Scientist: The target is ferrous iron transport protein A from an Acidobacteriota bacterium: MHLVSSSDGHRPLSSLREGEHGVVVEMRAPEPGRADRLLALGVTPGARVTMVQTFPGVVFLCDQTKLAVERRVADAILVGPRWNRS

The starting minibinder is: SPGPGYELIASARRGPDGRLAAVIIYIDKDSGLHIEIRIEVPPDASEETVRRVLDLMVDVHREPTPEAILELVRETVSKLPGVKLEINIRNN

Predicted structure:
Amino acid sequence: MHLVSSSDGHRPLSSLREGEHGVVVEMRAPEPGRADRLLALGVTPGARVTMVQTFPGVVFLCDQTKLAVERRVADAILVGPRWNRS
Amino acid sequence: SPGPGYELIASARRGPDGRLAAVIIYIDKDSGLHIEIRIEVPPDASEETVRRVLDLMVDVHREPTPEAILELVRETVSKLPGVKLEINIRNN
Repeated sequence: MHLVSSSDGHRPLSSLREGEHGVVVEMRAPEPGRADRLLALGVTPGARVTMVQTFPGVVFLCDQTKLAVERRVADAILVGPRWNRS
Repeated sequence: SPGPGYELIASARRGPDGRLAAVIIYIDKDSGLHIEIRIEVPPDASEETVRRVLDLMVDVHREPTPEAILELVRETVSKLPGVKLEINIRNN
């Protein structure tokens, strides 16, 4: 049995509960261009995120931007703990 | 259960001048259909207008097709005086 915490404590943005915070670590985007589009919208490594809601899409705050994405896109955004010194 | 063959991203950001800029991007990876919807809300817009645009960004995720998304966006924005709408559609 493996736990939800995988490599280095990173987890999908979609796993955050409402009001929970995280820091973007990376994006696993096999589709061409997705990472570039997310970067252009402010979803960059180091950006602070707050989960707002998960239905009908995943809504989150990312610095000064509110985003709404499908769950599968949020699954591809890996976040770490708010204290990302390590 | 929706098809894994498309991507839908919506974002909104309030600029320093008080304008709200919203962007909705739909990409069908199989067909190459790319739809970019830009909505600009003036800084003097009512709180109701701002709220309706923010709700729209979430509501598009309930629509099953790009045609339904476009219909919802046009219908909603047409009732919001002063809000600018630009739609760009392309296929690869």

All structures and binding changes come from a model's prediction of each variant's interface, not from measurement.

What happens with the binder mutations Leu8Val, Ala10Ile and Arg14Asn?

Colleague: In the binder's first strand, Leu8 packs against target Glu70 and hydrogen-bonds to it through the backbone, Ala10 pairs backbones with target Ala68, and Arg14 grazes target Gln64. The modelled interface deteriorates sharply. No reliable placement emerges, so contacts cannot explain why.

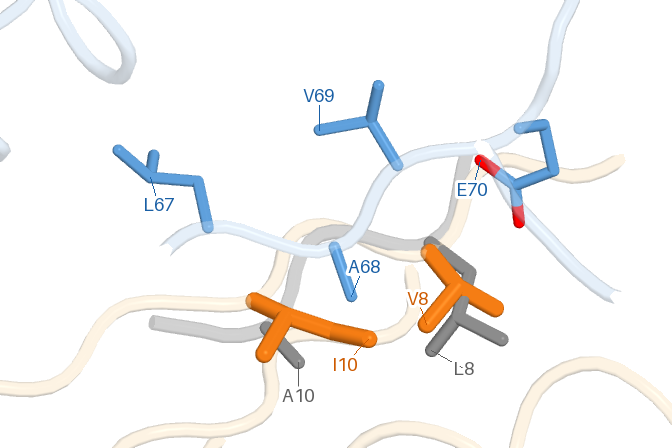
Ala10Ile and Leu8Val are overlaid on the earlier pose, with old side chains gray, new ones orange and target Leu67 to Glu70 blue. Throughout, dashed lines are the polar contacts of just the one model drawn; the text counts only contacts that most of the models share.

Scientist: What about Leu8Ser, Ala12Val and His61Trp?

Colleague: Leu8 meets target Glu70, and Ala12 pairs backbones with target Lys66. His61, on the first helix, touches target Pro56, Ala68 and Val69 and hydrogen-bonds to Ala68's backbone. This variant is expected to be a much weaker binder. Its position is uncertain, and no single mutation can be blamed.

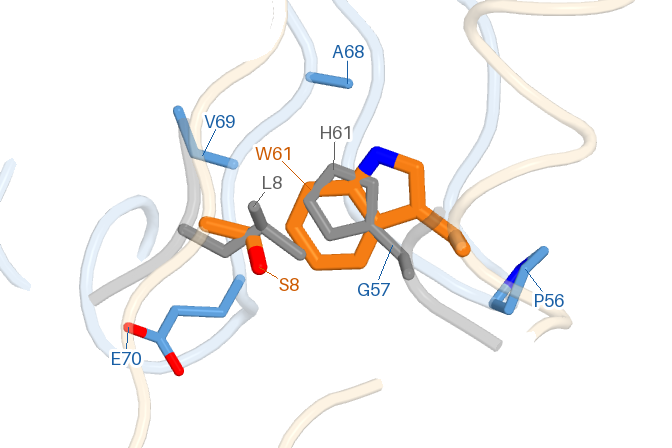
His61Trp and Leu8Ser appear with target Pro56, Gly57 and Ala68 to Glu70.

Scientist: And Glu7Asp with Leu8Met?

Colleague: Glu7 forms salt bridges with target Arg34 and Arg37, while Leu8 rests on target Glu70. The modelled interface deteriorates greatly, leaving no dependable pose. Aspartate keeps the charge but may be too short, though the methionine could also be responsible.

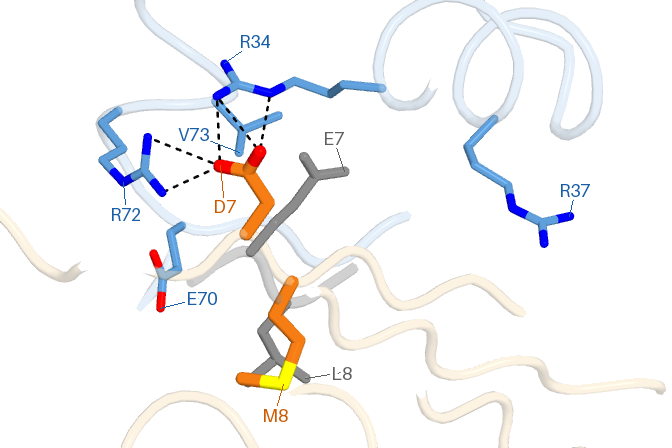
Glu7Asp and Leu8Met are shown with target Arg34, Arg37 and Glu70.

Scientist: How do Glu7Arg, Ile9Phe and Lys29Arg fare?

Colleague: Glu7 pairs with those arginines, and Ile9 lies against target Leu38 and Val69. Lys29, in a loop, bridges to target Glu31 but sits near target Arg34 and Arg72. A weaker binder is expected. The docking is unresolved, but Arg7 plausibly replaces attraction with repulsion.

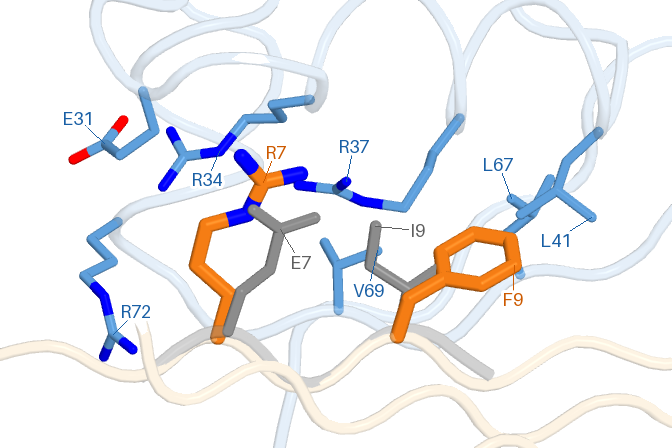
Glu7Arg and Ile9Phe are overlaid on the earlier pose near target Arg34, Arg37 and Val69.

Scientist: What do Lys29Glu and Lys84Ser do?

Colleague: Lys29 faces that mix of charges, while Lys84 has no lasting target contact. The modelled interface improves greatly, making this the running best. Glu29 forms a salt bridge with target Arg34, despite lying near target Glu31. Binder Arg13 and His61 gain packing against target Thr65 and Glu70 respectively, while binder Leu8 loses its backbone bond. An acid probably suits this arginine-rich patch, although neither mutation appears alone.

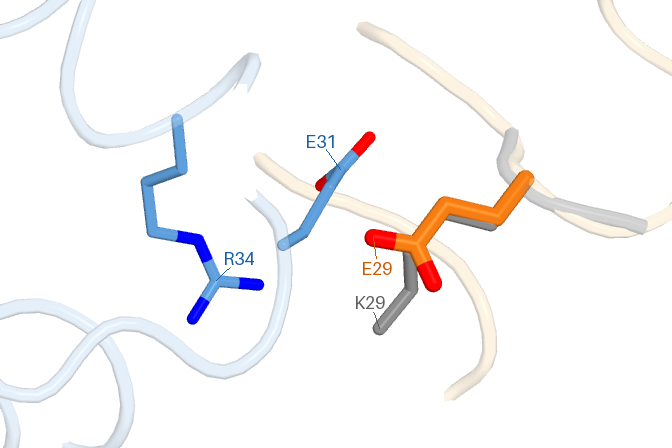
Lys29Glu is shown with target Glu31 and Arg34.

Scientist: Keeping both, what if we add Leu8Phe, Val58Arg and Arg62Glu?

Colleague: Leu8 now only brushes target Ala68 to Glu70, while Val58 and Arg62 rest on target Pro56. The expected result is a much weaker binder. Phe8 makes only glancing contacts, Arg58 has no stable partner, and Glu62 scarcely reaches the proline. A long, charged residue at 58 may fit this nonpolar surface poorly.

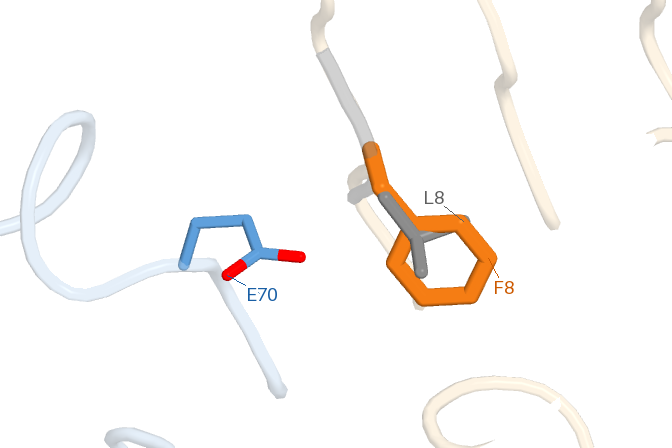
Leu8Phe appears beside target Glu70.

Scientist: And Pro4Ala, Ile25Leu and Val58Trp?

Colleague: Pro4 leans on target Arg72, Ile25 skims target Arg37 and Leu41, and Val58 meets target Pro56. The modelled interface deteriorates markedly. Leu25 packs against Arg37, but Ala4 hardly reaches Arg72, and Trp58 contacts target Val59 instead of Pro56. The lost packing may outweigh the new.

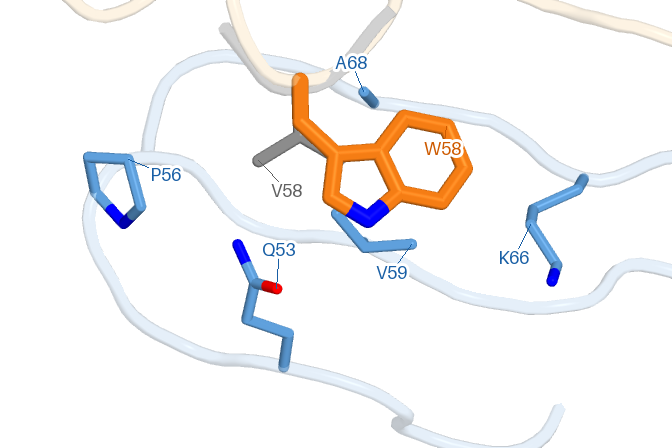
Val58Trp is shown with target Gln53, Pro56 and Val59.

Scientist: What about Ala10Met and Ser11Met?

Colleague: Ala10 pairs with target Ala68, and Ser11 sits against target Leu41 and Leu67. This is expected to be a far weaker binder, with no trustworthy pose. Two long side chains might keep the binder and target strands from pairing.

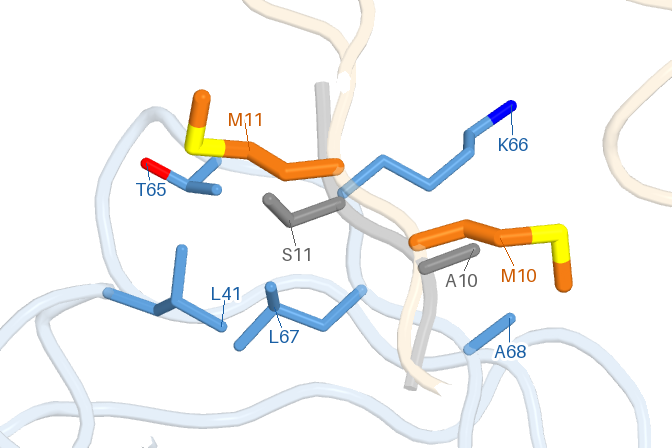
Ala10Met and Ser11Met appear with target Leu41 and Thr65 to Ala68.

Scientist: How about Ile9Ala with Glu29Arg?

Colleague: Ile9 touches target Leu38 and Val69, and Glu29 bridges to target Arg34. The modelled interface deteriorates severely. Neither replacement holds a contact, and binder Glu7 and Arg13 lose packing too. Reduced nonpolar bulk and reversed charge could both contribute.

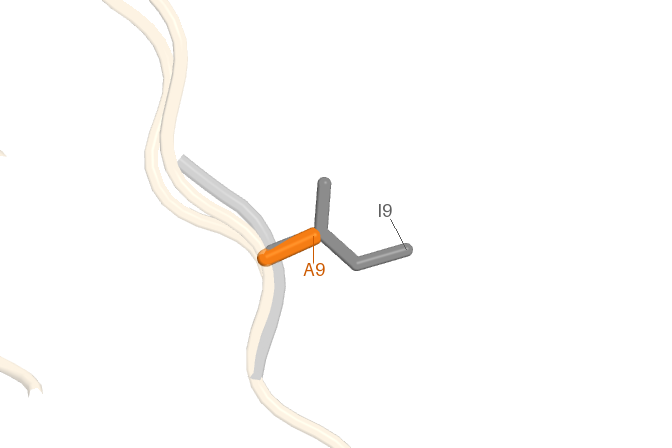
Ile9Ala is shown with the old binder overlaid on the new pose and no target residue close enough to draw.

Scientist: What follows from Ala10Lys, Ser11Gly and Ala12Asp?

Colleague: The alanines pair backbones with target Ala68 and Lys66, flanking Ser11 on the target's leucines. A much weaker binder is expected. The pose changes, and all three positions disengage. Flexible glycine and aspartate both tend to disfavor strands, which may undo the pairing.

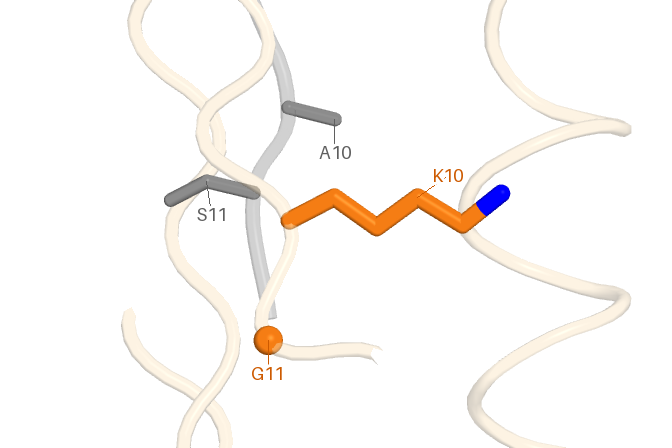
Ser11Gly and Ala10Lys are shown with the old binder overlaid on the new pose and no target residue within drawing range.

Scientist: And Ser11Val, Asp59Asn and His61Phe?

Colleague: Ser11 touches target Leu41 and Leu67, and Asp59 has no consistent target partner. His61 lies along target Ala68 to Glu70, hydrogen-bonding at both ends. The modelled interface improves, and all three join the running best. Val11 meets the same leucines, while Phe61 gives up the hydrogen bonds but extends its packing to target Pro56 and Gly57. Binder Pro4 and Ile9 lose their earlier packing. Nonpolar side chains probably match these surfaces better, though their separate effects are unknown.

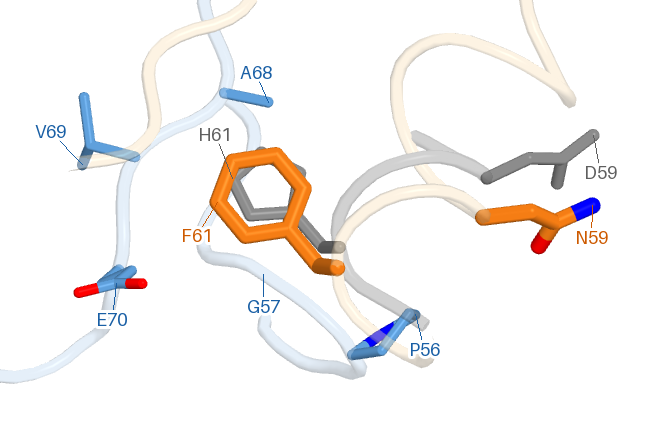
His61Phe and Asp59Asn appear with target Pro56, Gly57 and Ala68 to Glu70.

Scientist: From there, what do Ala22Val and Glu86Ser do?

Colleague: Ala22 and Glu86, on the second and fourth strands, make no persistent target contact. The variant is expected to be a stronger binder and becomes the running best. Neither new residue engages the target, so contacts do not explain the gain. Valine's preference for strands might help the fold.

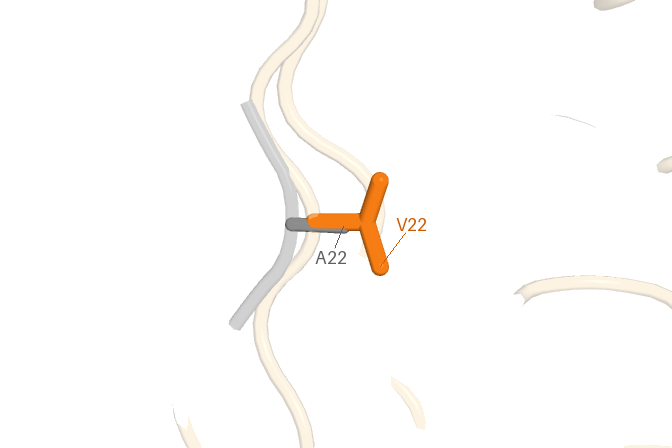
Ala22Val is shown with no target residue near enough to draw.

Scientist: What about Ile9Ala and Ile27Asp?

Colleague: Both isoleucines now rest against target Arg37. The modelled interface deteriorates. Ala9 only grazes target Ala68 and Val69, Asp27 holds no contact, and binder Glu7 stops packing against target Arg34. Arg37 may need nonpolar support along its side chain more than another nearby acid.

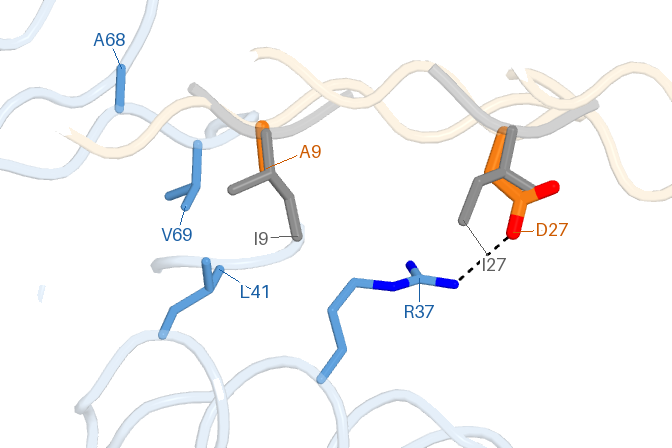
Ile9Ala and Ile27Asp appear with target Arg37, Leu41, Ala68 and Val69.

Scientist: How do Ala12Tyr, Val58Met and Arg62Asp fare?

Colleague: Ala12 pairs with target Lys66, Val58 covers target Pro56 and Val59, and Arg62 also meets that proline. This is expected to be a much weaker binder. Tyr12 keeps the backbone bond and adds packing, and Asp62 still touches Pro56, but Met58 retains only Val59. Binder Tyr6 also loses packing against target Glu70. These modest shifts do not readily explain so large a drop.

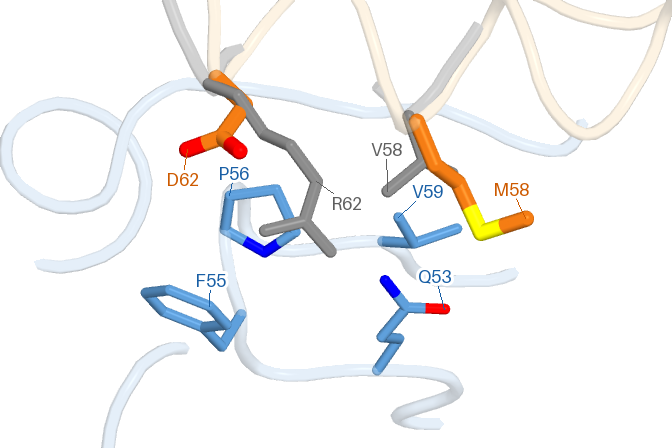
Val58Met and Arg62Asp are shown with target Gln53, Phe55, Pro56 and Val59.

Scientist: And Val11Ile with Phe61Gln?

Colleague: Val11 touches target Leu41, while Phe61 spans target Pro56, Gly57 and Ala68 to Glu70. Here the modelled interface deteriorates. Ile11 keeps the leucine contact, but Gln61 replaces broad packing with a hydrogen bond to target Val69's backbone, and binder Tyr6 lets go of target Glu70. Losing the ring is a plausible cause, though Ile11 may contribute.

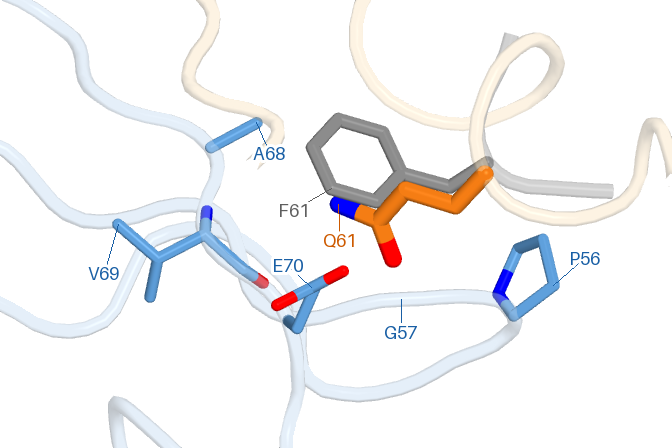
Phe61Gln appears with target Pro56, Gly57 and Ala68 to Glu70.

Scientist: What happens with Glu7Arg and Ile9Asn?

Colleague: Glu7 bridges to target Arg34, and Ile9 supports target Arg37. A far weaker binder is expected. Arg7 puts positive charge beside Arg34, Asn9 makes only faint contacts, and binder Tyr6 loses its hydrogen bonds to target Glu70 and Arg72. Repulsion and poorer packing probably combine to loosen this end of the strand.

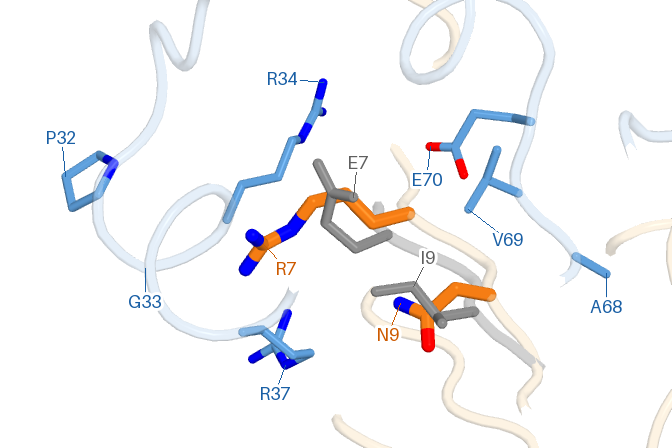
Glu7Arg and Ile9Asn are shown with target Arg34, Arg37 and Ala68 to Glu70.

Scientist: What about Ile9Leu, Arg13Thr and Arg62Glu?

Colleague: Ile9 meets target Arg37, Arg13 hydrogen-bonds to target Thr65, and Arg62 lies against target Pro56. The modelled interface deteriorates. Leu9 merely skims nearby nonpolar residues and Thr13 loses the hydrogen bond, while Glu62 keeps the proline contact. Isoleucine's shape and arginine's reach may both matter.

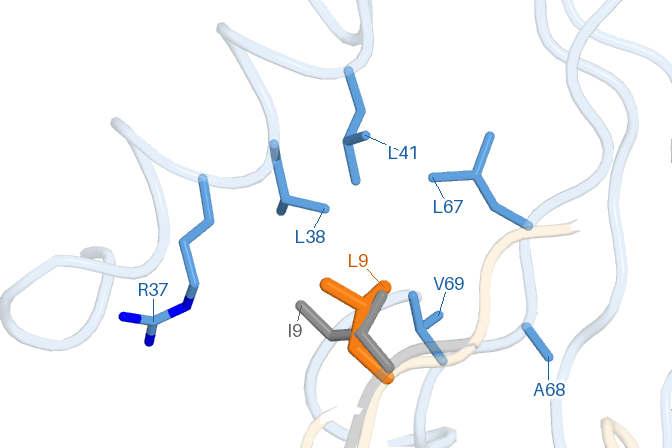
Ile9Leu appears with target Arg37, Leu38, Leu41 and Leu67 to Val69.

Scientist: Which design is best overall?

Colleague: It carries Ser11Val, Ala22Val, Lys29Glu, Asp59Asn, His61Phe, Lys84Ser and Glu86Ser. Its interface is confidently predicted, and it is expected to be a much stronger binder than the starting design.

Its sequence is: SPGPGYELIAVARRGPDGRLAVVIIYIDEDSGLHIEIRIEVPPDASEETVRRVLDLMVNVFREPTPEAILELVRETVSKLPGVSLSINIRNN

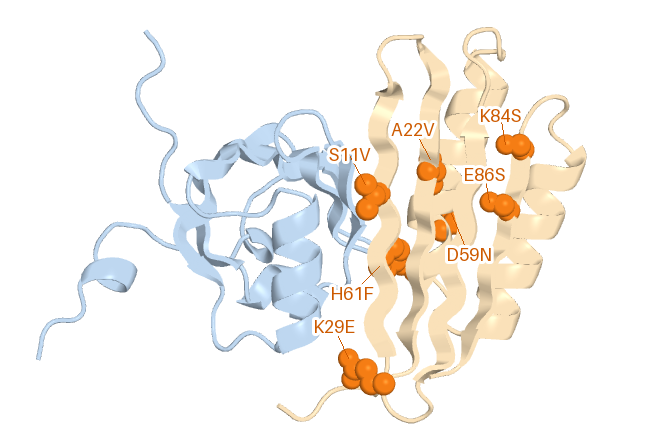
The whole final complex shows the target in pale blue, the binder in pale orange and side chains changed from the start as orange spheres.

Scientist: So what does this target want from a binder?

Colleague: The predictions favor a strand that pairs with target Ala68 and Lys66 through alanines at binder positions 10 and 12, with valine at 11 against target Leu41. On either side, binder Tyr6 hydrogen-bonds to target Glu70 and Arg72, and binder Arg13 to target Thr65.

Near target Arg34, they favor glutamates at 7 and 29, although only Glu7 keeps its salt bridge in the final model. Isoleucines at 9 and 27 support target Arg37. From the binder's helix, compact Val58, aromatic Phe61 and Arg62 gather around target Pro56, while Met57 lies on target Lys66 and Leu67.

The predictions disfavor variants with positive charge at 7 or 29, replacements for Ile9, long or strand-disrupting residues at 10 to 12, larger residues at 58, or acids at 62. Because every variant combines mutations, each of these preferences remains an inference.